The surface this minibinder covers is built mainly from two target strands, one near each end of the chain shown, with helices and loops beside them. The target is a zinc-dependent alcohol dehydrogenase from Leuconostoc mesenteroides, possibly one domain of it, from a family of enzymes that interconvert alcohols and aldehydes or ketones. The 63-residue binder lays a long helix and two strands of its own against that surface. Every structure here is a computed model, and every verdict on binding is a prediction drawn from how that modelled interface was judged, not a measurement.

Target sequence: MNLYKNCLFEIPEDVSFEEASMLDPIGNAYMAVAQRSNLLPGDNVVVFGAGTLGLGCVQMEKIMGAAEIIVVASSANEAVRFPVAKKFGATHCISYDKENVEEKILELVGENNIPIVYDCAGSPSLLKQSLNILRTNGQIIRVGMSFLPLNFSINDLSMKAIDLVGHMAYNTVSLKHVLTLLERKMFDAKSMITHILPLSDWQEGFELMKNRQGIKVILKYDE

Starting binder sequence: SSESEEYVEKQIKKAKKRIRKLVKKAKRSKKRKVIAQVTFFYFDDDGNFPFDFSAAVLVKRKR

This is the structural model for those sequences.
């Protein structure tokens, strides 16, 4: 399992350092939403997780014409990450440690009215909840990772004809589309970056991320 | 805790070595503007994927 990801991308003149530093998470979000999922304009969607992947998915879903965009994460995300999700087009943010997620979604949009869940958290328990949240013939796009095993019957997918769609990375085509969105100012990469610090200040960056006071911390290499 | 900070510090040192290599690779390319970036992932005690950092730099070729 790789603890590191190395990225070396050629970028256009009009794409800033800040935007370019976000190509990896934005590429993942683009691939998940625009190429893996069957999202149609007007669909109501759920996103698990409010990190860079979840927030990138929110923007892509908004760009592609989703109606209700419901973000689910812990209450630790209320101060910094939920406000940014709202800025990007999230219509509701649910703290799973404060509310019953399934009941709240039913109140917001009714039964059988969520065609797609984007799982950016990787939590086995949230993934299991997706089975109750999704309409028949719905999709789960598995964007996040966890080493914890799943603990539900695969028959639960069959009983509602749910697609469980794997997701890994992106390709040259998706990156070209992401660069186009950035050049045309259709995607706000800069608001996903909460801090740019010198590499020597990594301890500050670590504490910001640990406490969910940051979304993305970039440690600028200056050698 | 001090143990987790020591672990992260080791990862930062490795990331610094990796980004230096990427910068050299970018300079050997014929490309005019390149982002070189190393992202490392910090997993919590439960093995969950909680967050990441990136070390990054733009490499520009002289015209």
């Amino acid at each position: 399992m790789n603890l590191y990801k190395n990225c070396l991308f050629e970028i256009p003149e009009d794409v800033s350092f800040e935007e370019a530093s976000m190509l990896d998470p934005i590429g993942n979000a683009y691939m998940a939403v625009a190429q893996r999922s069957n999202l149609l304009p007007g669909d109501n969607v759920v996103v698990f997780g409010a990190g860079t992947l979840g927030l990138g998915c929110v923007q892509m879903e908004k760009i592609m014409g989703a109606a209700e965009i419901i973000v689910v994460a812990s209450s630790a995300n209320e101060a910094v990450r939920f406000p940014v999700a709202k800025k990007f087009g999230a219509t509701h943010c649910i703290s799973y440690d404060k509310e019953n997620v399934e009941e709240k979604i039913l109140e917001l949009v009714g039964e059988n009215n969520i065609p797609i869940v984007y799982d950016c958290a990787g939590s086995p328990s949230l993934l299991k909840q997706s089975l109750n949240i999704l309409r028949t013939n719905g999709q789960i796009i598995r964007v996040g990772m966890s080493f914890l095993p799943l603990n539900f019957s695969i028959n639960d997918l069959s009983m509602k004809a749910i697609d469980l769609v794997g997701h890994m990375a992106y390709n040259t085509v998706s990156l070209k589309h992401v660069l186009t969105l950035l050049e045309r100012k259709m995607f706000d990469a800069k608001s996903m970056i909460t801090h740019i610090l010198p590499l020597s200040d990594w301890q500050e960056g670590f504490e910001l991320m640990k406490n969910r006071q940051g979304i993305k911390v970039i440690l600028k290499y200056d050698e | 805790s001090s143990e987790s900070e020591e672990y992260v510090e080791k990862q930062i040192k490795k990331a610094k070595k990796r980004i230096r290599k990427l910068v050299k690779k970018a300079k050997r390319s014929k490309k005019r503007k390149v982002i070189a970036q190393v992202t490392f992932f910090y997993f919590d005690d439960d093995g969950n994927f909680p967050f990441d950092f990136s070390a990054a730099v733009l490499v520009k070729r002289k015209r």

In the starting model, the binder's first strand paired through its backbone with target residues Leu3 to Ile11, and its second strand paired with Leu219 and Tyr221. Binder Ile35, Ala56 and Leu58 filled the greasy space around target Phe9, Ile11 and Phe17. The binder helix ran past target Trp202, Leu199, Tyr4 and Tyr221, while binder Tyr42, Phe51 and Phe53 gathered around target Phe206. Each variant below was built on the best design so far, called the template.

The first variant paired L22W, on the binder helix, with Y42M, in the loop after the first strand. Leu22 had packed against target Asn6, and Tyr42 against target Phe206. With both swaps in place the modelled interface deteriorated, and the template stayed as it was. Trp22 reached further, touching Asn6, Cys7 and Leu8, but Met42 kept only a faint contact with Phe206, and binder Gln11 let go of Tyr4. The likely reason is that a slim methionine covers a phenylalanine ring less well than tyrosine does, though the two swaps were not separated.

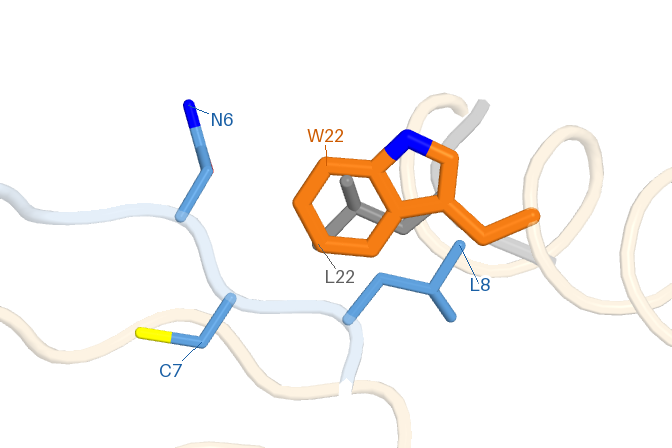
The L22W swap near target Asn6, Cys7 and Leu8, with the old side chain in gray, the new one in orange and the target's residues in blue. In every panel, a dashed line is a polar contact in that particular model; the discussion ignores those that don't recur across predictions.

Next came two loop swaps, F43V and F49M. Phe43 had packed on target Met1, Leu3 and Phe147, whereas Phe49 only grazed Met145. The modelled interface held level, so neither swap was kept. Val43 retained just Phe147, while Met49 settled against Met145 and Phe147. Perhaps the greasy contact lost at one position was repaid at the other.

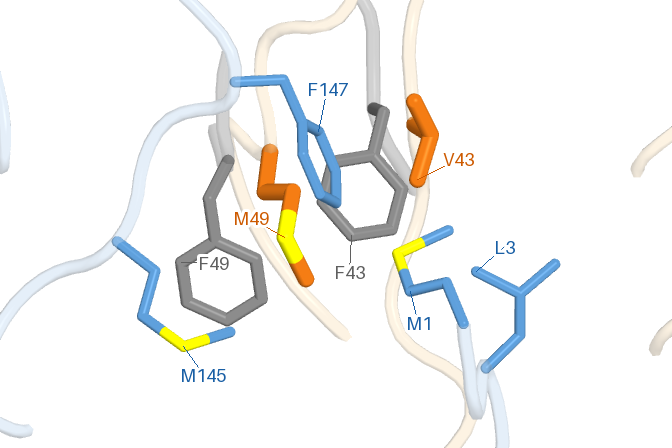
The F43V and F49M swaps beside target Met1, Leu3, Met145 and Phe147.

I19W and N48D followed. Ile19, on the helix, had packed on target Tyr221, and Asn48, in a loop, had made slight contact with Ser146 and Leu148. This time the modelled interface deteriorated sharply, and the template was retained. Trp19 still lay on Tyr221, and Asp48 formed salt bridges with target Arg81 and Arg212. Elsewhere, however, binder Ser54 lost its backbone pairing with Leu219, and Ala56 its packing on Phe17. The bulk of tryptophan may have strained a spot that suited isoleucine, but the pairing of swaps leaves that open.

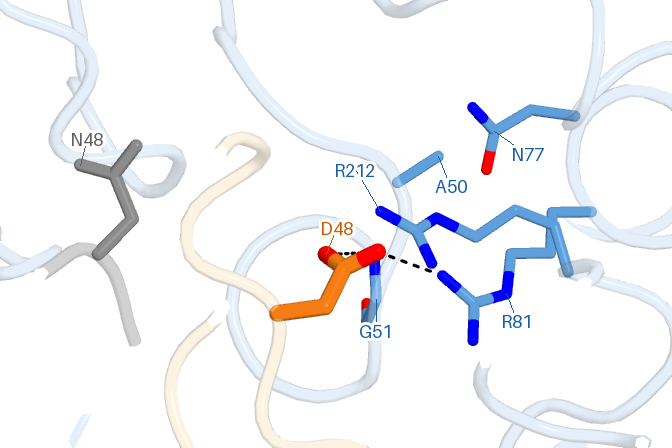
The N48D swap near target Ala50, Gly51, Asn77, Arg81 and Arg212, with the old binder laid onto the new pose.

Another variant carried Y42W and R63D. Tyr42 was the residue resting on target Phe206; Arg63, at the binder's tail, had no steady partner on the target. The modelled interface was essentially unchanged, and the template kept its original residues. Trp42 packed on Phe206 just as tyrosine had, which fits one flat aromatic ring standing in for another. Asp63 was as idle as the arginine before it.

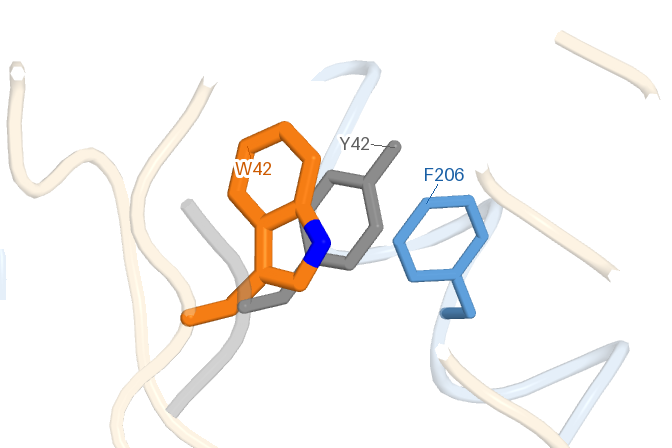
The Y42W swap beside target Phe206.

Position 19 was then tried with a charge, as I19K, together with D52N in the second strand. Ile19 had packed on target Tyr221, and Asp52 had held a salt bridge with target Lys216. The modelled interface became worse, and both swaps were dropped. Lys19 still lay along Tyr221, and Asn52 kept a hydrogen bond to Lys216, but without the charge attraction. Binder Gln11 also lost its hydrogen bonds to Tyr4, and Arg20 its salt bridge with Glu223. The weaker tie to Lys216 is one plausible cause among several.

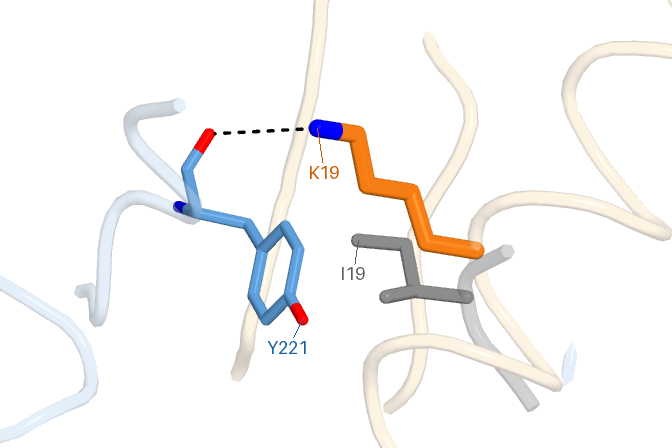
The I19K swap beside target Tyr221.

R20K and T39V were made next. Arg20, on the helix, had formed a salt bridge with target Glu223, and Thr39, in the first strand, had paired through its backbone with target Lys5. Here the modelled interface improved, and both swaps were carried into the template. Lys20 gave up the salt bridge and only brushed Tyr221. Val39 kept the backbone pairing and added packing against Asp24. Valine is at home in a strand, which may have helped, but nothing separates its effect from that of Lys20.

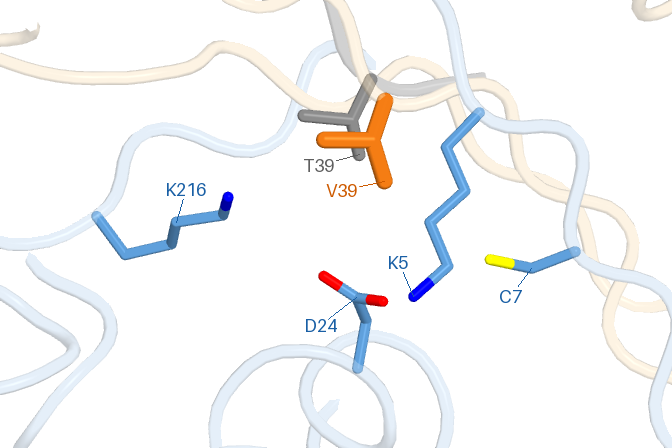
The T39V swap among target Lys5, Cys7, Asp24 and Lys216.

On the updated template, Q11N was combined with F53L. Gln11 had been hydrogen-bonded to target Tyr4 through both its backbone and its side chain, and Phe53 had packed on Gly205, Phe206 and Leu219. The modelled interface neither gained nor lost appreciably, and the template was left alone. Asn11, one carbon shorter, barely met Tyr4, while Leu53 packed on Phe206 and Val217. Leucine is smaller than phenylalanine but still greasy, which may be why position 53 tolerated it.

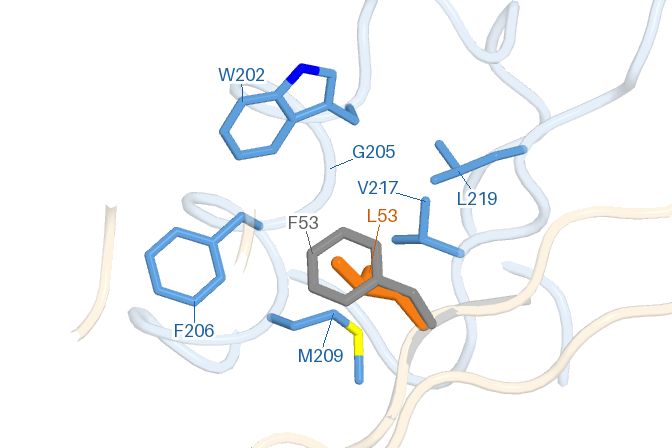
The F53L swap among target Trp202, Gly205, Phe206, Met209, Val217 and Leu219.

A36P and Q37E then altered neighbours in the first strand. Ala36 had touched target Cys7 and Leu8 lightly. Gln37 had paired with Cys7 through its backbone, while its side chain bonded to the backbone of Ser21. The modelled interface collapsed to a far poorer one, and neither swap was retained. The binder took up a different pose, in which Pro36 had no steady contact and Glu37 only skimmed Lys220 and Tyr221. Proline fits poorly inside a strand, so it is a reasonable suspect, though glutamate's share is unknown.

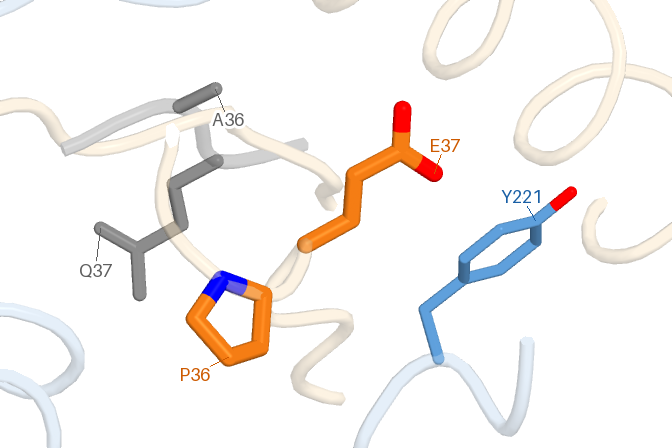
The A36P and Q37E swaps near target Tyr221, with the old binder laid onto the new pose.

In the next variant, K14F on the helix joined Y42L in the loop. Lys14 had packed on target Tyr4, and Tyr42 on Phe206. The modelled interface deteriorated badly, leaving the template untouched. Neither Phe14 nor Leu42 found a steady partner, and Gln11 lost its hold on Tyr4. New bonds from binder Arg18, Arg32 and Ser54 did not make up for this. Losing the tyrosine ring over Phe206 may have contributed, as may the exchange of a charged side chain for a greasy one at position 14.

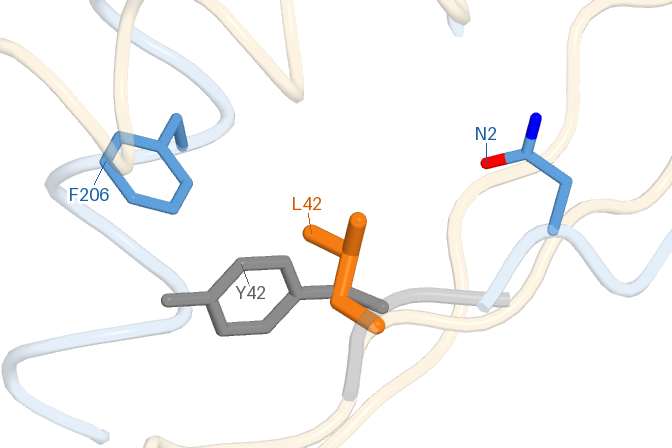
The Y42L swap near target Asn2 and Phe206.

Y42L returned, now alongside F53Q. Both template residues, Tyr42 and Phe53, had packed on target Phe206, with Phe53 also covering Gly205 and Leu219. The modelled interface deteriorated again, though less severely than in the preceding variant, and the template stood. Leu42 did pack on Phe206 this time. Gln53 touched many residues, including Trp202, Phe206 and Leu219, but none of them firmly. A polar side chain probably gains little from such greasy surroundings.

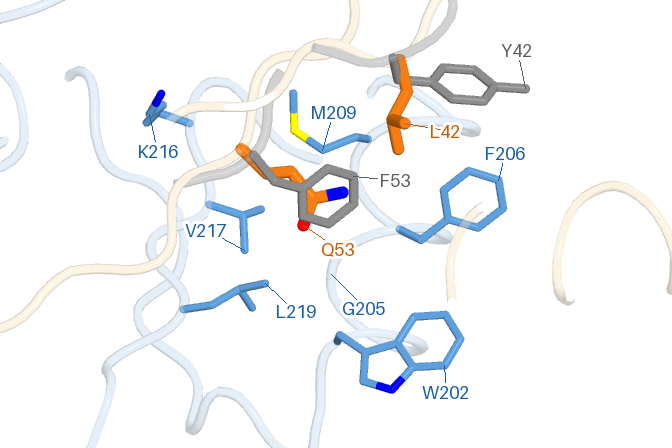
The F53Q and Y42L swaps among target Trp202, Gly205, Phe206, Met209, Lys216, Val217 and Leu219.

F40I was then joined with F53L. Phe40, in the first strand, had packed on target Tyr4, and Phe53 sat over Gly205, Phe206 and Leu219 as before. The modelled interface improved, and both swaps entered the template. Ile40 merely grazed Leu3, and Leu53 packed on Phe206 alone. Binder Glu5 gained packing on Trp202 and a hydrogen bond to Gln203, while Gln11 and Lys14 came away from Tyr4. These contacts do not clearly explain the gain, and credit cannot be divided between the swaps.

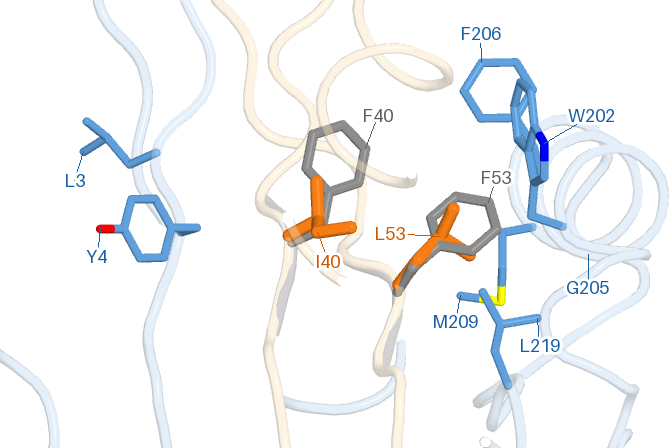
The F53L and F40I swaps among target Leu3, Tyr4, Trp202, Gly205, Phe206, Met209 and Leu219.

Two helix swaps, E9L and K25A, were tested on this newer template. Glu9 had packed on target Trp202, and Lys25 on Leu8. The modelled interface stayed about where it was, and neither swap was adopted. Leu9 still covered Trp202, whereas Ala25 only brushed Leu8, and Glu5 lost its contacts with Trp202 and Gln203. Leucine suits a tryptophan surface, so it may have balanced the losses nearby.

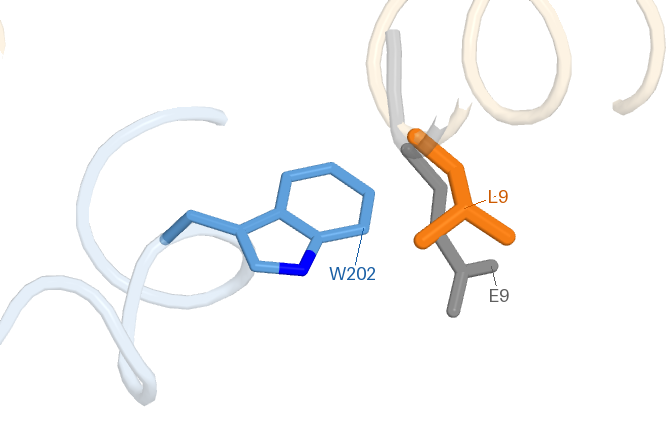
The E9L swap beside target Trp202.

K31L and A55I came together next. Lys31, in the loop before the first strand, had packed on target Glu10; Ala55, in the second strand, had made light contact with Leu199 and Leu219. The modelled interface showed no real change, so the template was not altered. Leu31 still lay against Glu10, and Ile55 packed properly on both leucines. That extra greasy contact may have been offset by losses elsewhere, including Phe41 leaving Tyr4.

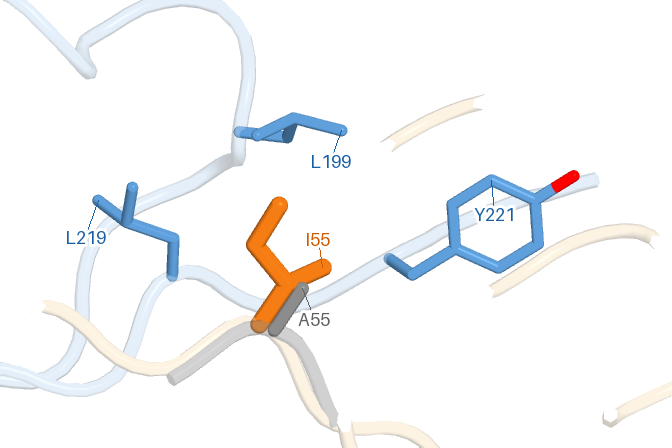
The A55I swap beside target Leu199, Leu219 and Tyr221.

Q11N was tried again, this time with K33R. Gln11 now only grazed target Asn2. Lys33 paired with Ile11 through its backbone, packed on Ile11 and Glu13, and used its side chain to bond to the backbone of Glu13 and Val15. The modelled interface came out level, and the template kept both residues. Asn11 had no steady contact, while Arg33 preserved nearly all of its predecessor's, with Pro12 replacing Glu13 as a backbone partner. Keeping the positive charge near Glu13 probably made the exchange a mild one.

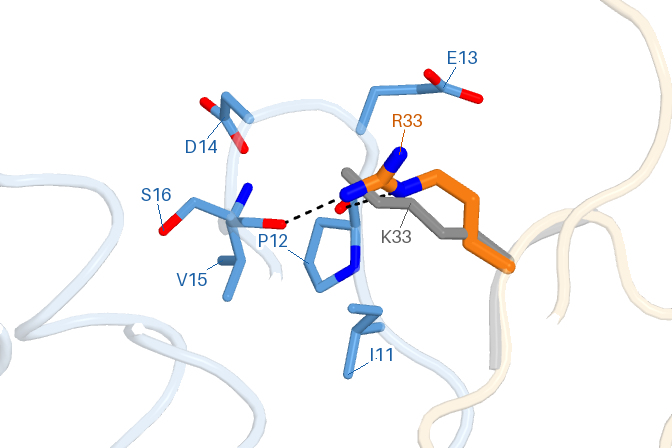
The K33R swap among target Ile11, Pro12, Glu13, Asp14, Val15 and Ser16.

V23A and K27Q altered the helix once more. Val23 had brushed target Tyr221 and Glu223, and Lys27 had formed a salt bridge with Glu223. The modelled interface was much the same afterwards, and the swaps were set aside. Neither Ala23 nor Gln27 made steady contact. Binder Arg32, however, formed a salt bridge with Glu13, which may have compensated for the one lost when lysine gave way to uncharged glutamine.

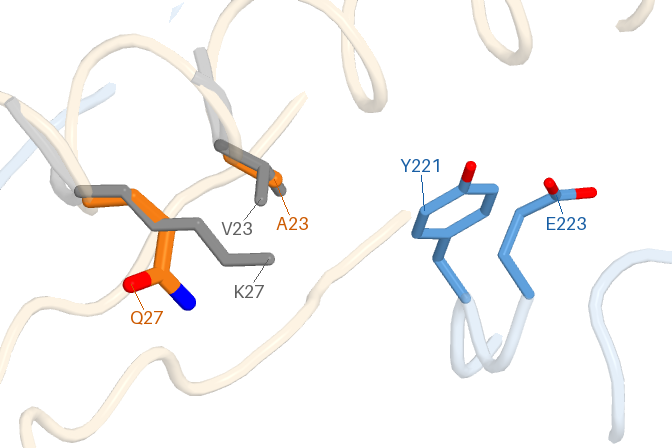
The V23A and K27Q swaps near target Tyr221 and Glu223.

The best design overall was therefore the template carrying R20K, T39V, F40I and F53L, and its modelled interface was judged better than that of the starting binder.

Final binder sequence: SSESEEYVEKQIKKAKKRIKKLVKKAKRSKKRKVIAQVVIFYFDDDGNFPFDLSAAVLVKRKR

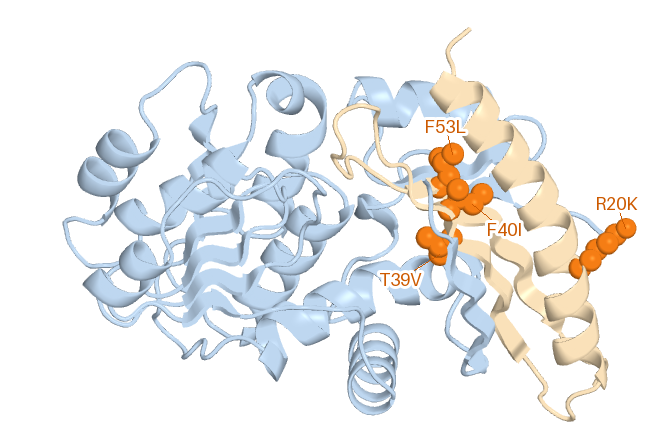
The whole final complex, with the target in pale blue, the binder in pale orange and the side chains that differ from the start as orange spheres.

What the predictions favor is a binder that pairs its strands with the target's and keeps greasy side chains over the target's aromatic residues. In the first strand, binder positions 33, 35, 37, 39 and 41 carry the backbone pairing. Valine was accepted at 39, while proline at 36 is best avoided, with the caution that it was tried only beside Q37E. Position 33 appears to want a long, positively charged side chain near target Glu13; lysine and arginine both served.

Around target Phe206, position 42 favors a broad aromatic ring. Tryptophan matched tyrosine, whereas methionine and leucine appeared only in variants that declined, always with a second swap. Position 53 seems to need something greasy but not necessarily large: leucine was tolerated once and part of an improvement once, while glutamine came with a decline. Against target Tyr221, isoleucine at 19 remains the safer choice, since tryptophan and lysine both accompanied losses, again in company. Aspartate at 52 is worth keeping for its charge pairing with target Lys216.

Several positions look forgiving, among them 9, 11, 23, 25, 27 and 31, where the swaps tried left the prediction level. New contacts alone were a poor guide: Asp48 gained two salt bridges in a variant that fell sharply, while the swaps at 20 and 40 gave up contacts in variants that improved.